# Side-chain swaps in a minibinder against a CHC2 zinc finger protein

The target is a CHC2 zinc finger domain-containing protein from Bacteroidales, possibly a single domain of a longer chain. Its binding site spans several strands and their neighbouring loops, and the design facing it is a helical minibinder of 84 residues.

Target sequence: MERTEIDAMRHIPLADFLARLGHEPVRRSGNELWYRAPYRNERTPSFRVNVAKQLWYDFGTGKGGDIFTLAGEFIGSNDFMEQVKFIAETANMPMPVPEVSKPTFLPKPSEPAFEGVEA

Starting binder: MTLEELERELGEILDLYFDVAAGGRLPPEAPKIRRVFRRIDAALKELAAEASGEDSDIVKKWAKGFKKIKREIEDALAEAEKKQ

A model of the two together, with the target as the first chain:
């Protein structure tokens, strides 16, 4: 099912996608991961990922979005097909370990640390 | 407000922004949200005047990103007020 492939990309954790590209968060606070912007060499972290919602926001530029728009920032393209190809290549790149042997990392997407917004 | 407290407040308003942007849902308490905006604006101004080095850099970045968040949430509130 080709449409399920695109839908599956929406569920790739942003932190996993960034880690495959060589970027680790500098800090974590609740549902938020903080990065130095992954496309420039800055000292103060201005880029945030919300793991529960799987969205990002760059306070330094005012840009934000999902995994597709993040791919677009990396490749400099608003072409959806180019973004999809980049995500597919990043997620399918050869890895030293089997994909099925590590089913859990830091699984936060479906279990928020706090329910303050909804509660 | 300290830098850490402002950081936390920005995280909370960013969370609301994500709900507005991704789901199109409107915040239920416009006066409360506007009070939060005024508190954040005041803190950004105060910390920008006091901060130096890396703290000054991050406060400038926060101010820039917050302006877009604020405008988009305020636009959503205005749209809700015009619904029939």

The target's strands present Arg27, Glu32, Trp34, Arg48, Asn50 and Leu55 to Tyr57, while its loops supply Arg40, Glu42 to Ser46, Lys53 and Phe59 to Thr61. The binder meets this surface with its first and third helices. Each mutant is compared with the template, the best design up to that point. All structures, and all verdicts on whether a swap helps, harms or preserves binding, come from computation rather than measurement.

## E7H, G11R, I58F and K61R

Predicted binding is greatly reduced by E7H, G11R, I58F and K61R together. The mutant cannot be placed reliably on the target, so its contacts are unknown. In the template, Glu7 forms a salt bridge with the target's Arg27, and Lys61 forms one with the target's Glu42. Histidine gives up the negative charge at position 7, and the other swaps add bulk, but their effects cannot be separated.

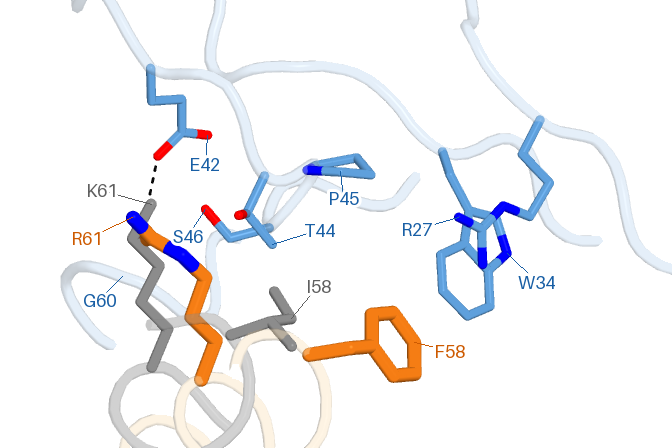
K61R and I58F near the target's Glu42, Thr44 and Ser46, with old side chains gray, new ones orange and target residues blue. The close-ups each come from a single predicted structure, whose polar contacts are dashed; the text goes by what most predictions agree on, which may be fewer bonds.

## G11S, A22L, K64F and K82A

The combination of G11S, A22L, K64F and K82A is expected to enhance affinity. In the first helix, Ser11 hydrogen-bonds to the target's Glu32 and Arg48, which glycine only grazed, and Leu22 reaches the target's Leu55. In the third, Phe64 exchanges lysine's hydrogen bond to the target's Gly60 backbone for packing against Gly60 and Thr61. Position 82 has no lasting contact either way. The added polar and nonpolar contacts plausibly explain the gain, though no swap can be credited alone. This mutant becomes the template.

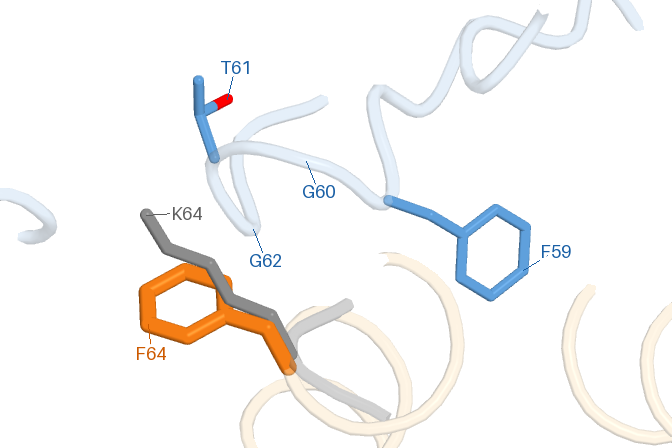
K64F beside the target's Gly60 and Thr61, with the old binder superposed on the new pose.

## I69M

With I69M, predicted binding is unchanged. Methionine lies against the target's Tyr57 and Phe59, as isoleucine does, suggesting that either hydrophobic chain suits this third-helix position. Salt bridges from the binder's Asp15 and Glu54 to the target's Lys53 and Arg43, respectively, disappear without evident net cost. The template keeps isoleucine.

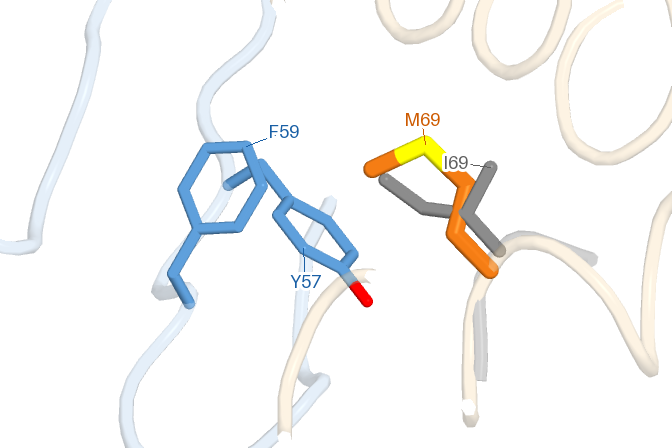
I69M next to the target's Tyr57 and Phe59.

## S11R, L14E, D57Q and I58F

The mutant carrying S11R, L14E, D57Q and I58F is expected to be a much weaker binder and is set aside. No dependable binding mode emerges. The template's Leu14 rests against the target's Arg48, Tyr57 and Phe59, where a partly buried glutamate could be costly. The other swaps replace Ser11, a hydrogen-bonding residue, and two neighbours of the target's Thr44, so the cause remains open.

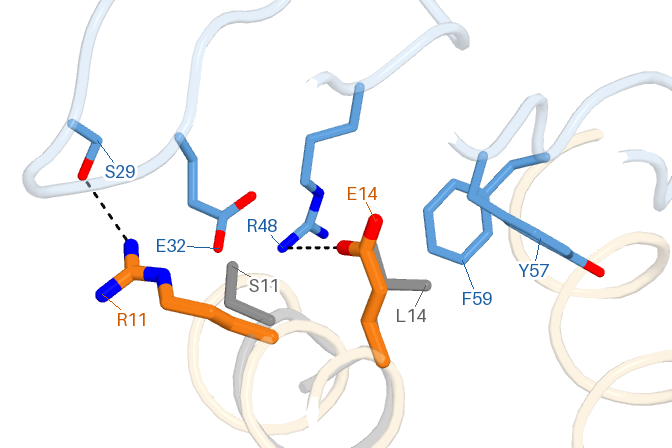
L14E and S11R near the target's Glu32, Arg48, Tyr57 and Phe59.

## M1Q

M1Q leaves predicted binding essentially as it was. Neither residue at the binder's amino terminus makes lasting contact with the target, and Met1 stays.

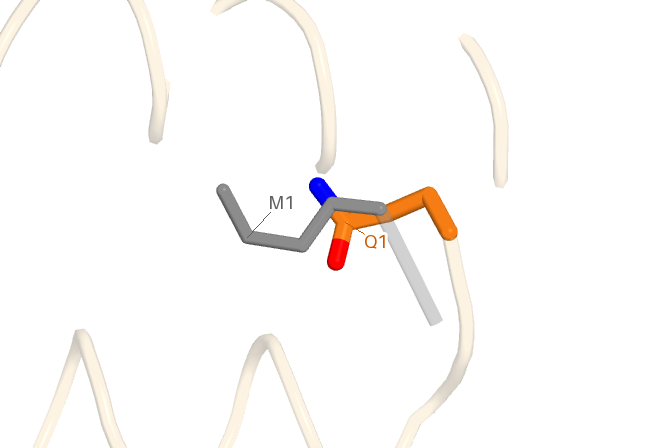
M1Q, with no target residue close enough to draw.

## L10A, F18L, I58T and W62Y

Together, L10A, F18L, I58T and W62Y are predicted to destabilize the complex severely. The binder's Leu18 keeps the target's Asn50, Lys53 and Leu55 but misses Trp56 and Tyr57, which phenylalanine reached. Thr58 loses the target's Ser46 and only brushes Thr44, against which the binder's Asp57 also stops packing. Ala10 and Tyr62 still meet the target's Phe59, and the tyrosine adds a hydrogen bond to its Arg48. Thinner packing may underlie the loss, and the template stands.

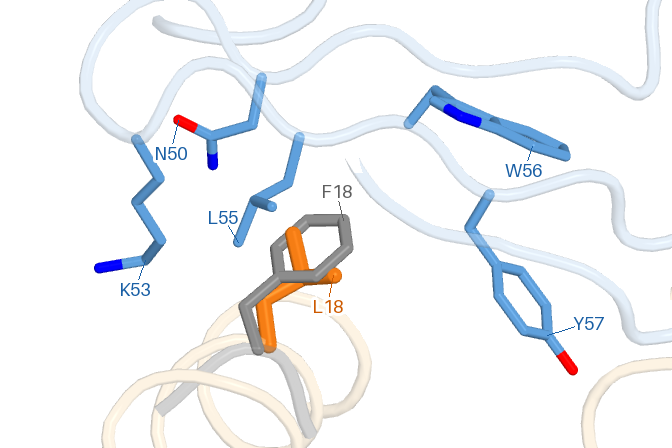
F18L among the target's Asn50, Lys53, Leu55, Trp56 and Tyr57.

## L10P, Y17L, F18G and F66G

L10P, Y17L, F18G and F66G are expected to reduce affinity sharply, and none is kept. The mutant's position on the target is uncertain. It lacks the template's Tyr17 and Phe18 rings, both of which meet the target's Tyr57. Proline and glycine also tend to weaken helices, so damage to the binder's fold may compound the lost packing.

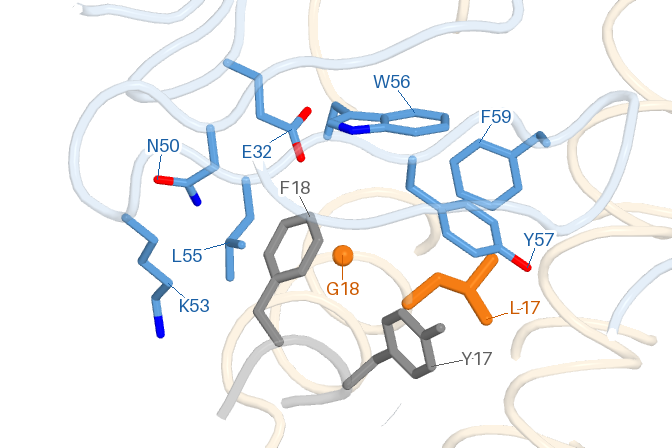
F18G and Y17L near the target's Leu55, Trp56 and Tyr57, with the mutant superposed on the template's pose.

## S11N, F64S, G65W and I69W

Predicted binding falls steeply with S11N, F64S, G65W and I69W, and the template is retained. The model gives no trustworthy arrangement of the two chains. In the template, the backbone of Gly65 hydrogen-bonds to the target's Tyr57 and Phe59. Tryptophans here and one turn along might crowd this close approach, although the swaps at positions 11 and 64 could also contribute.

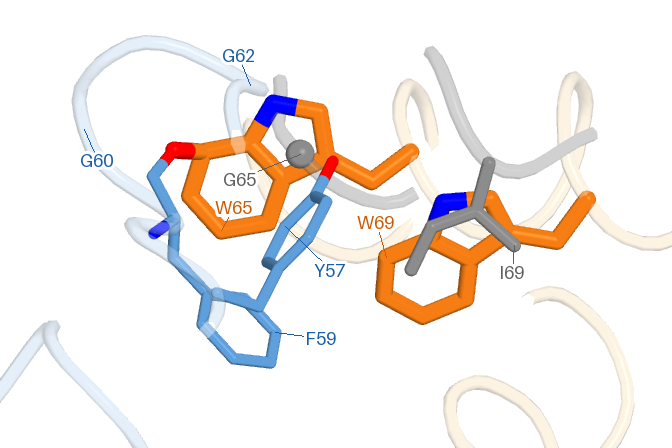
G65W and I69W beside the target's Tyr57, Phe59, Gly60 and Gly62.

## W62T

W62T alone is expected to reduce affinity. The binder's Trp62, in the third helix, lies against the target's Phe59, which threonine scarcely reaches. The binder's Leu10 also loses Phe59, while its Asp57 and Ile58 stop packing against the target's Thr44 and Ser46, respectively. A large ring here appears to support the surrounding interface as well as its own contact. The swap is discarded.

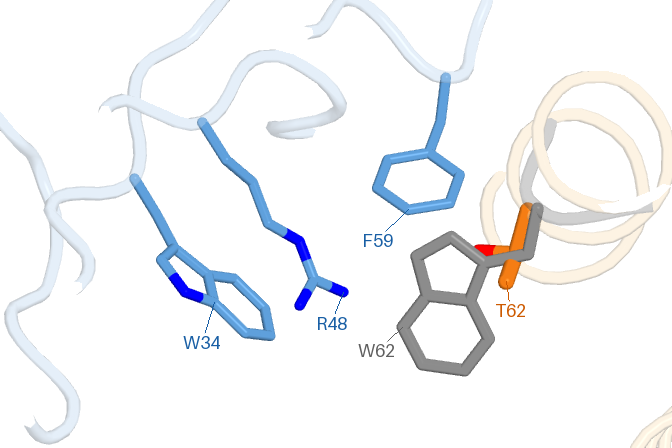
W62T near the target's Trp34, Arg48 and Phe59.

## F18I, D57Q, I58N and I69F

Combining F18I, D57Q, I58N and I69F gives what is expected to be a far weaker binder, so the template remains. There is no reliable model of the contacts. Isoleucine may cover less of the target than the binder's Phe18 does, and asparagine makes position 58 polar where it meets the target's Thr44 and Ser46. Neither explanation is tested separately.

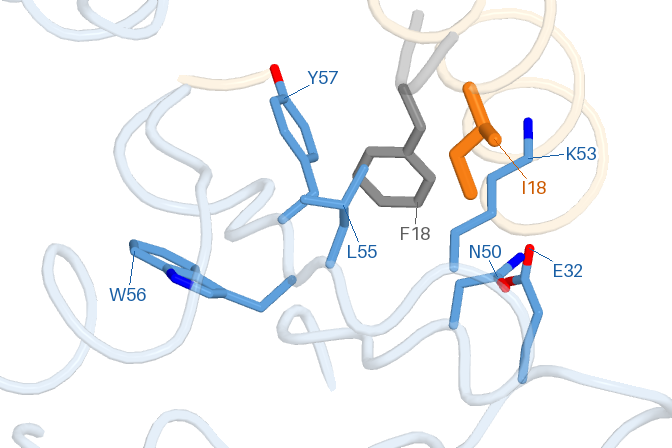
F18I near the target's Asn50, Lys53, Leu55 and Tyr57.

## E7N, D15E, F64G and G65I

E7N, D15E, F64G and G65I are predicted to destabilize the complex greatly and are not adopted. The binder shifts on the target. Its Ile65 touches the target's Tyr57, Phe59 and Gly62 but lacks glycine's backbone hydrogen bonds, and its Gly64 has no lasting contact. The binder's Glu54 and Asp57 both leave the target's Thr44.

In the first helix, Glu15 preserves the links to the target's Asn50 and Lys53. Asn7 gains hydrogen bonds to the target's Pro45 and Arg48, while the salt bridge with Arg27 passes to the binder's Glu4. These new contacts apparently cannot offset the losses.

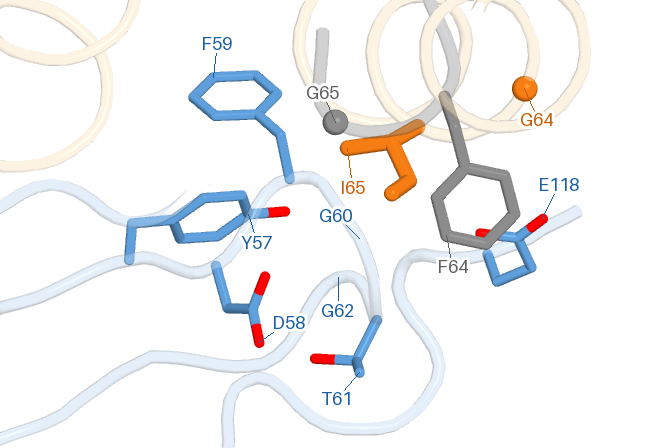
G65I and F64G along the target's Tyr57 to Gly62.

## W62Y

Predicted binding is improved by W62Y alone. Tyrosine preserves the aromatic contact with the target's Phe59, and its hydroxyl offers a hydrogen bond to the target's Arg48. The binder's Ser11 gives up its own bond to Arg48, and its Glu54 loses a salt bridge with the target's Arg43.

Taken with W62T, this suggests that the position needs a ring, and that a polar tip on the ring helps. It also suggests that the other swaps drove the loss in the earlier mutant containing W62Y. Tyr62 enters the template.

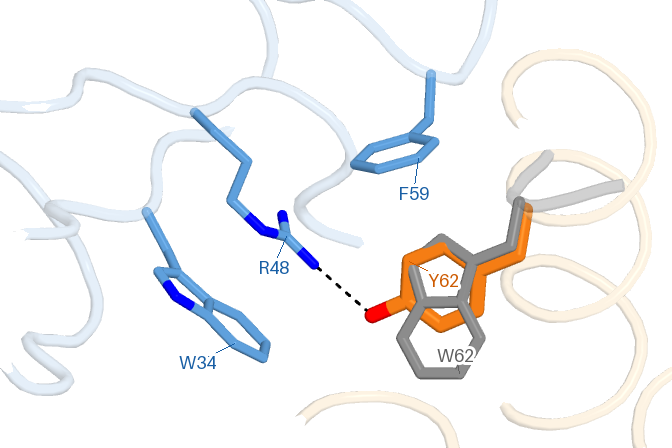
W62Y beside the target's Trp34, Arg48 and Phe59.

## L14F, K61P, F64L and I69T

With L14F, K61P, F64L and I69T, predicted binding is drastically reduced, and the mutant is dropped. Its placement is too uncertain to interpret. Proline removes the links from the binder's Lys61 to the target's Glu42 and Thr44 and may distort the third helix. Positions 14 and 69, both facing the target's Tyr57 and Phe59, change size at the same time.

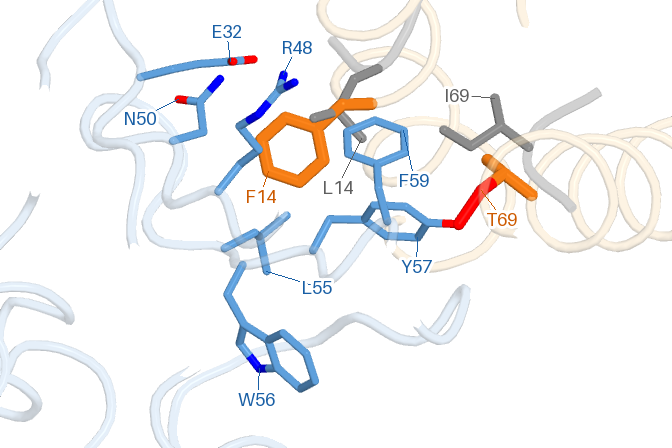
L14F and I69T near the target's Arg48, Tyr57 and Phe59.

## A43L

A43L is predicted to be neutral for the stability of the complex. This position in the binder's second helix does not engage the target with either side chain, and the template keeps alanine.

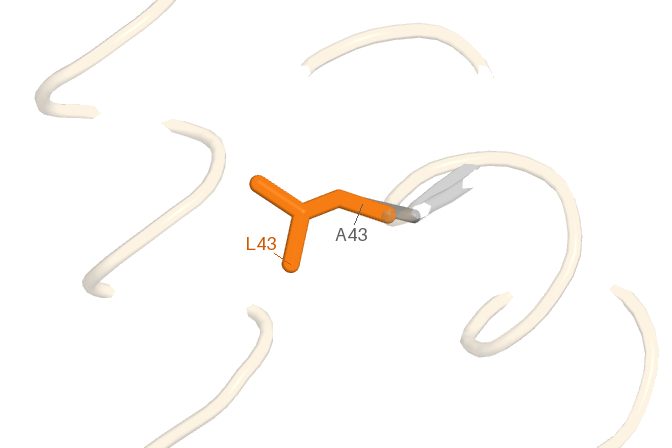
A43L, with no target residue near enough to show.

## G65Q

The single swap G65Q is expected to reduce affinity severely. Glutamine touches the target's Phe59 and Gly62 and hydrogen-bonds to the Phe59 backbone, but the bonds made by glycine's own backbone are gone. The binder's Leu10 loses the target's Phe59, its Glu54 loses Thr44, and its Asp57 no longer hydrogen-bonds to that threonine. A side chain here probably holds the helix away from the target, consistent with the tryptophan and isoleucine mutants. Gly65 stays in the template.

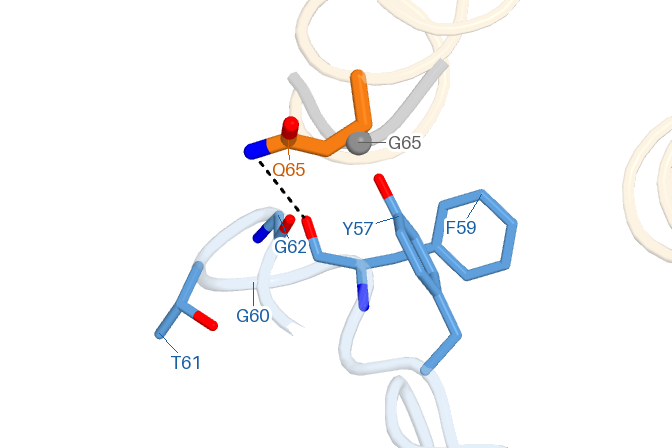
G65Q against the target's Tyr57, Phe59 and Gly62.

## E4A

E4A is expected to leave affinity about the same. The template's Glu4 lies early in the first helix and, like its replacement, has no lasting partner on the target. The swap is not carried forward.

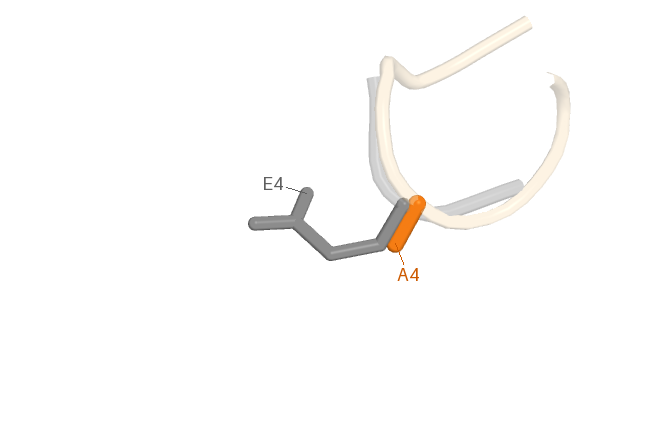
E4A, with no target residue within drawing range.

## E7D, L14T, Y17L and F66E

The mutant with E7D, L14T, Y17L and F66E is expected to be a weaker binder. Its Asp7 forms salt bridges with the target's Arg27 and Arg48, and its Ser11 regains a hydrogen bond to Arg48. Thr14 keeps the target's Tyr57 and Phe59 but loses Arg48, Leu17 still meets Tyr57, and position 66 remains marginal to the interface. The contacts do not clearly explain the loss, though reduced hydrophobic bulk may contribute. The template is retained.

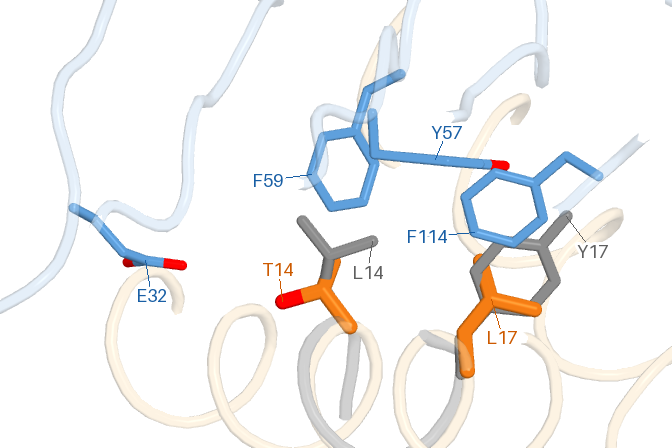
L14T and Y17L near the target's Tyr57 and Phe59, with the old binder superposed on the new pose.

## The resulting design

The best design carries G11S, A22L, W62Y, K64F and K82A. Its interface is modelled with confidence, and its predicted binding is greatly improved over the starting design.

Final binder: MTLEELERELSEILDLYFDVALGGRLPPEAPKIRRVFRRIDAALKELAAEASGEDSDIVKKYAFGFKKIKREIEDALAEAEAKQ

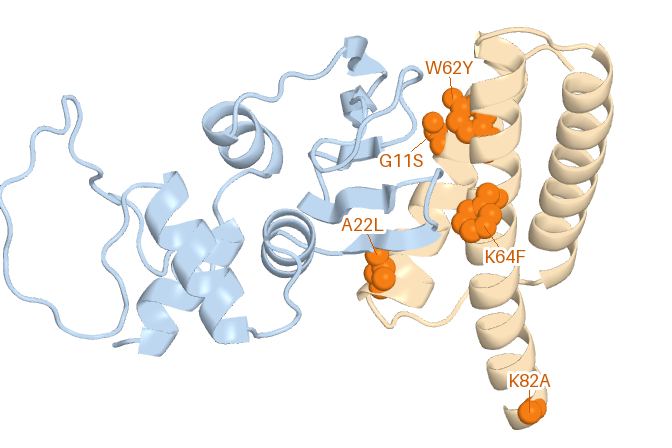
The final complex, with the target pale blue, the binder pale orange and side chains that differ from the start as orange spheres.

## What the target wants from a binder

The predictions favor hydrophobic cover for the target's Tyr57 and Phe59, supplied by the binder's Leu10, Leu14, Tyr17, Phe18 and Ile69, with methionine tolerated at 69. The clearest preferences, both isolated by single swaps, are glycine at binder position 65, allowing close backbone contact, and an aromatic ring at 62, preferably a tyrosine that reaches the target's Arg48. The binder's Ser11, Leu22 and Phe64 are favored as a group.

Around this centre, the favored design pairs its Glu7 with the target's Arg27, its Asp15 and Asp19 with Lys53, and its Lys61 with Glu42, while its Asp57 and Ile58 hold the target's Thr44. These contacts are not tested individually, and the swaps tried at binder positions 1, 4 and 43 offer no gain.

The predictions argue most directly against a side chain at binder position 65 or a small one at 62. On the less certain evidence of combined swaps, they also disfavor prolines in the contacting helices and the replacement of Leu14, Phe18 or Ile58.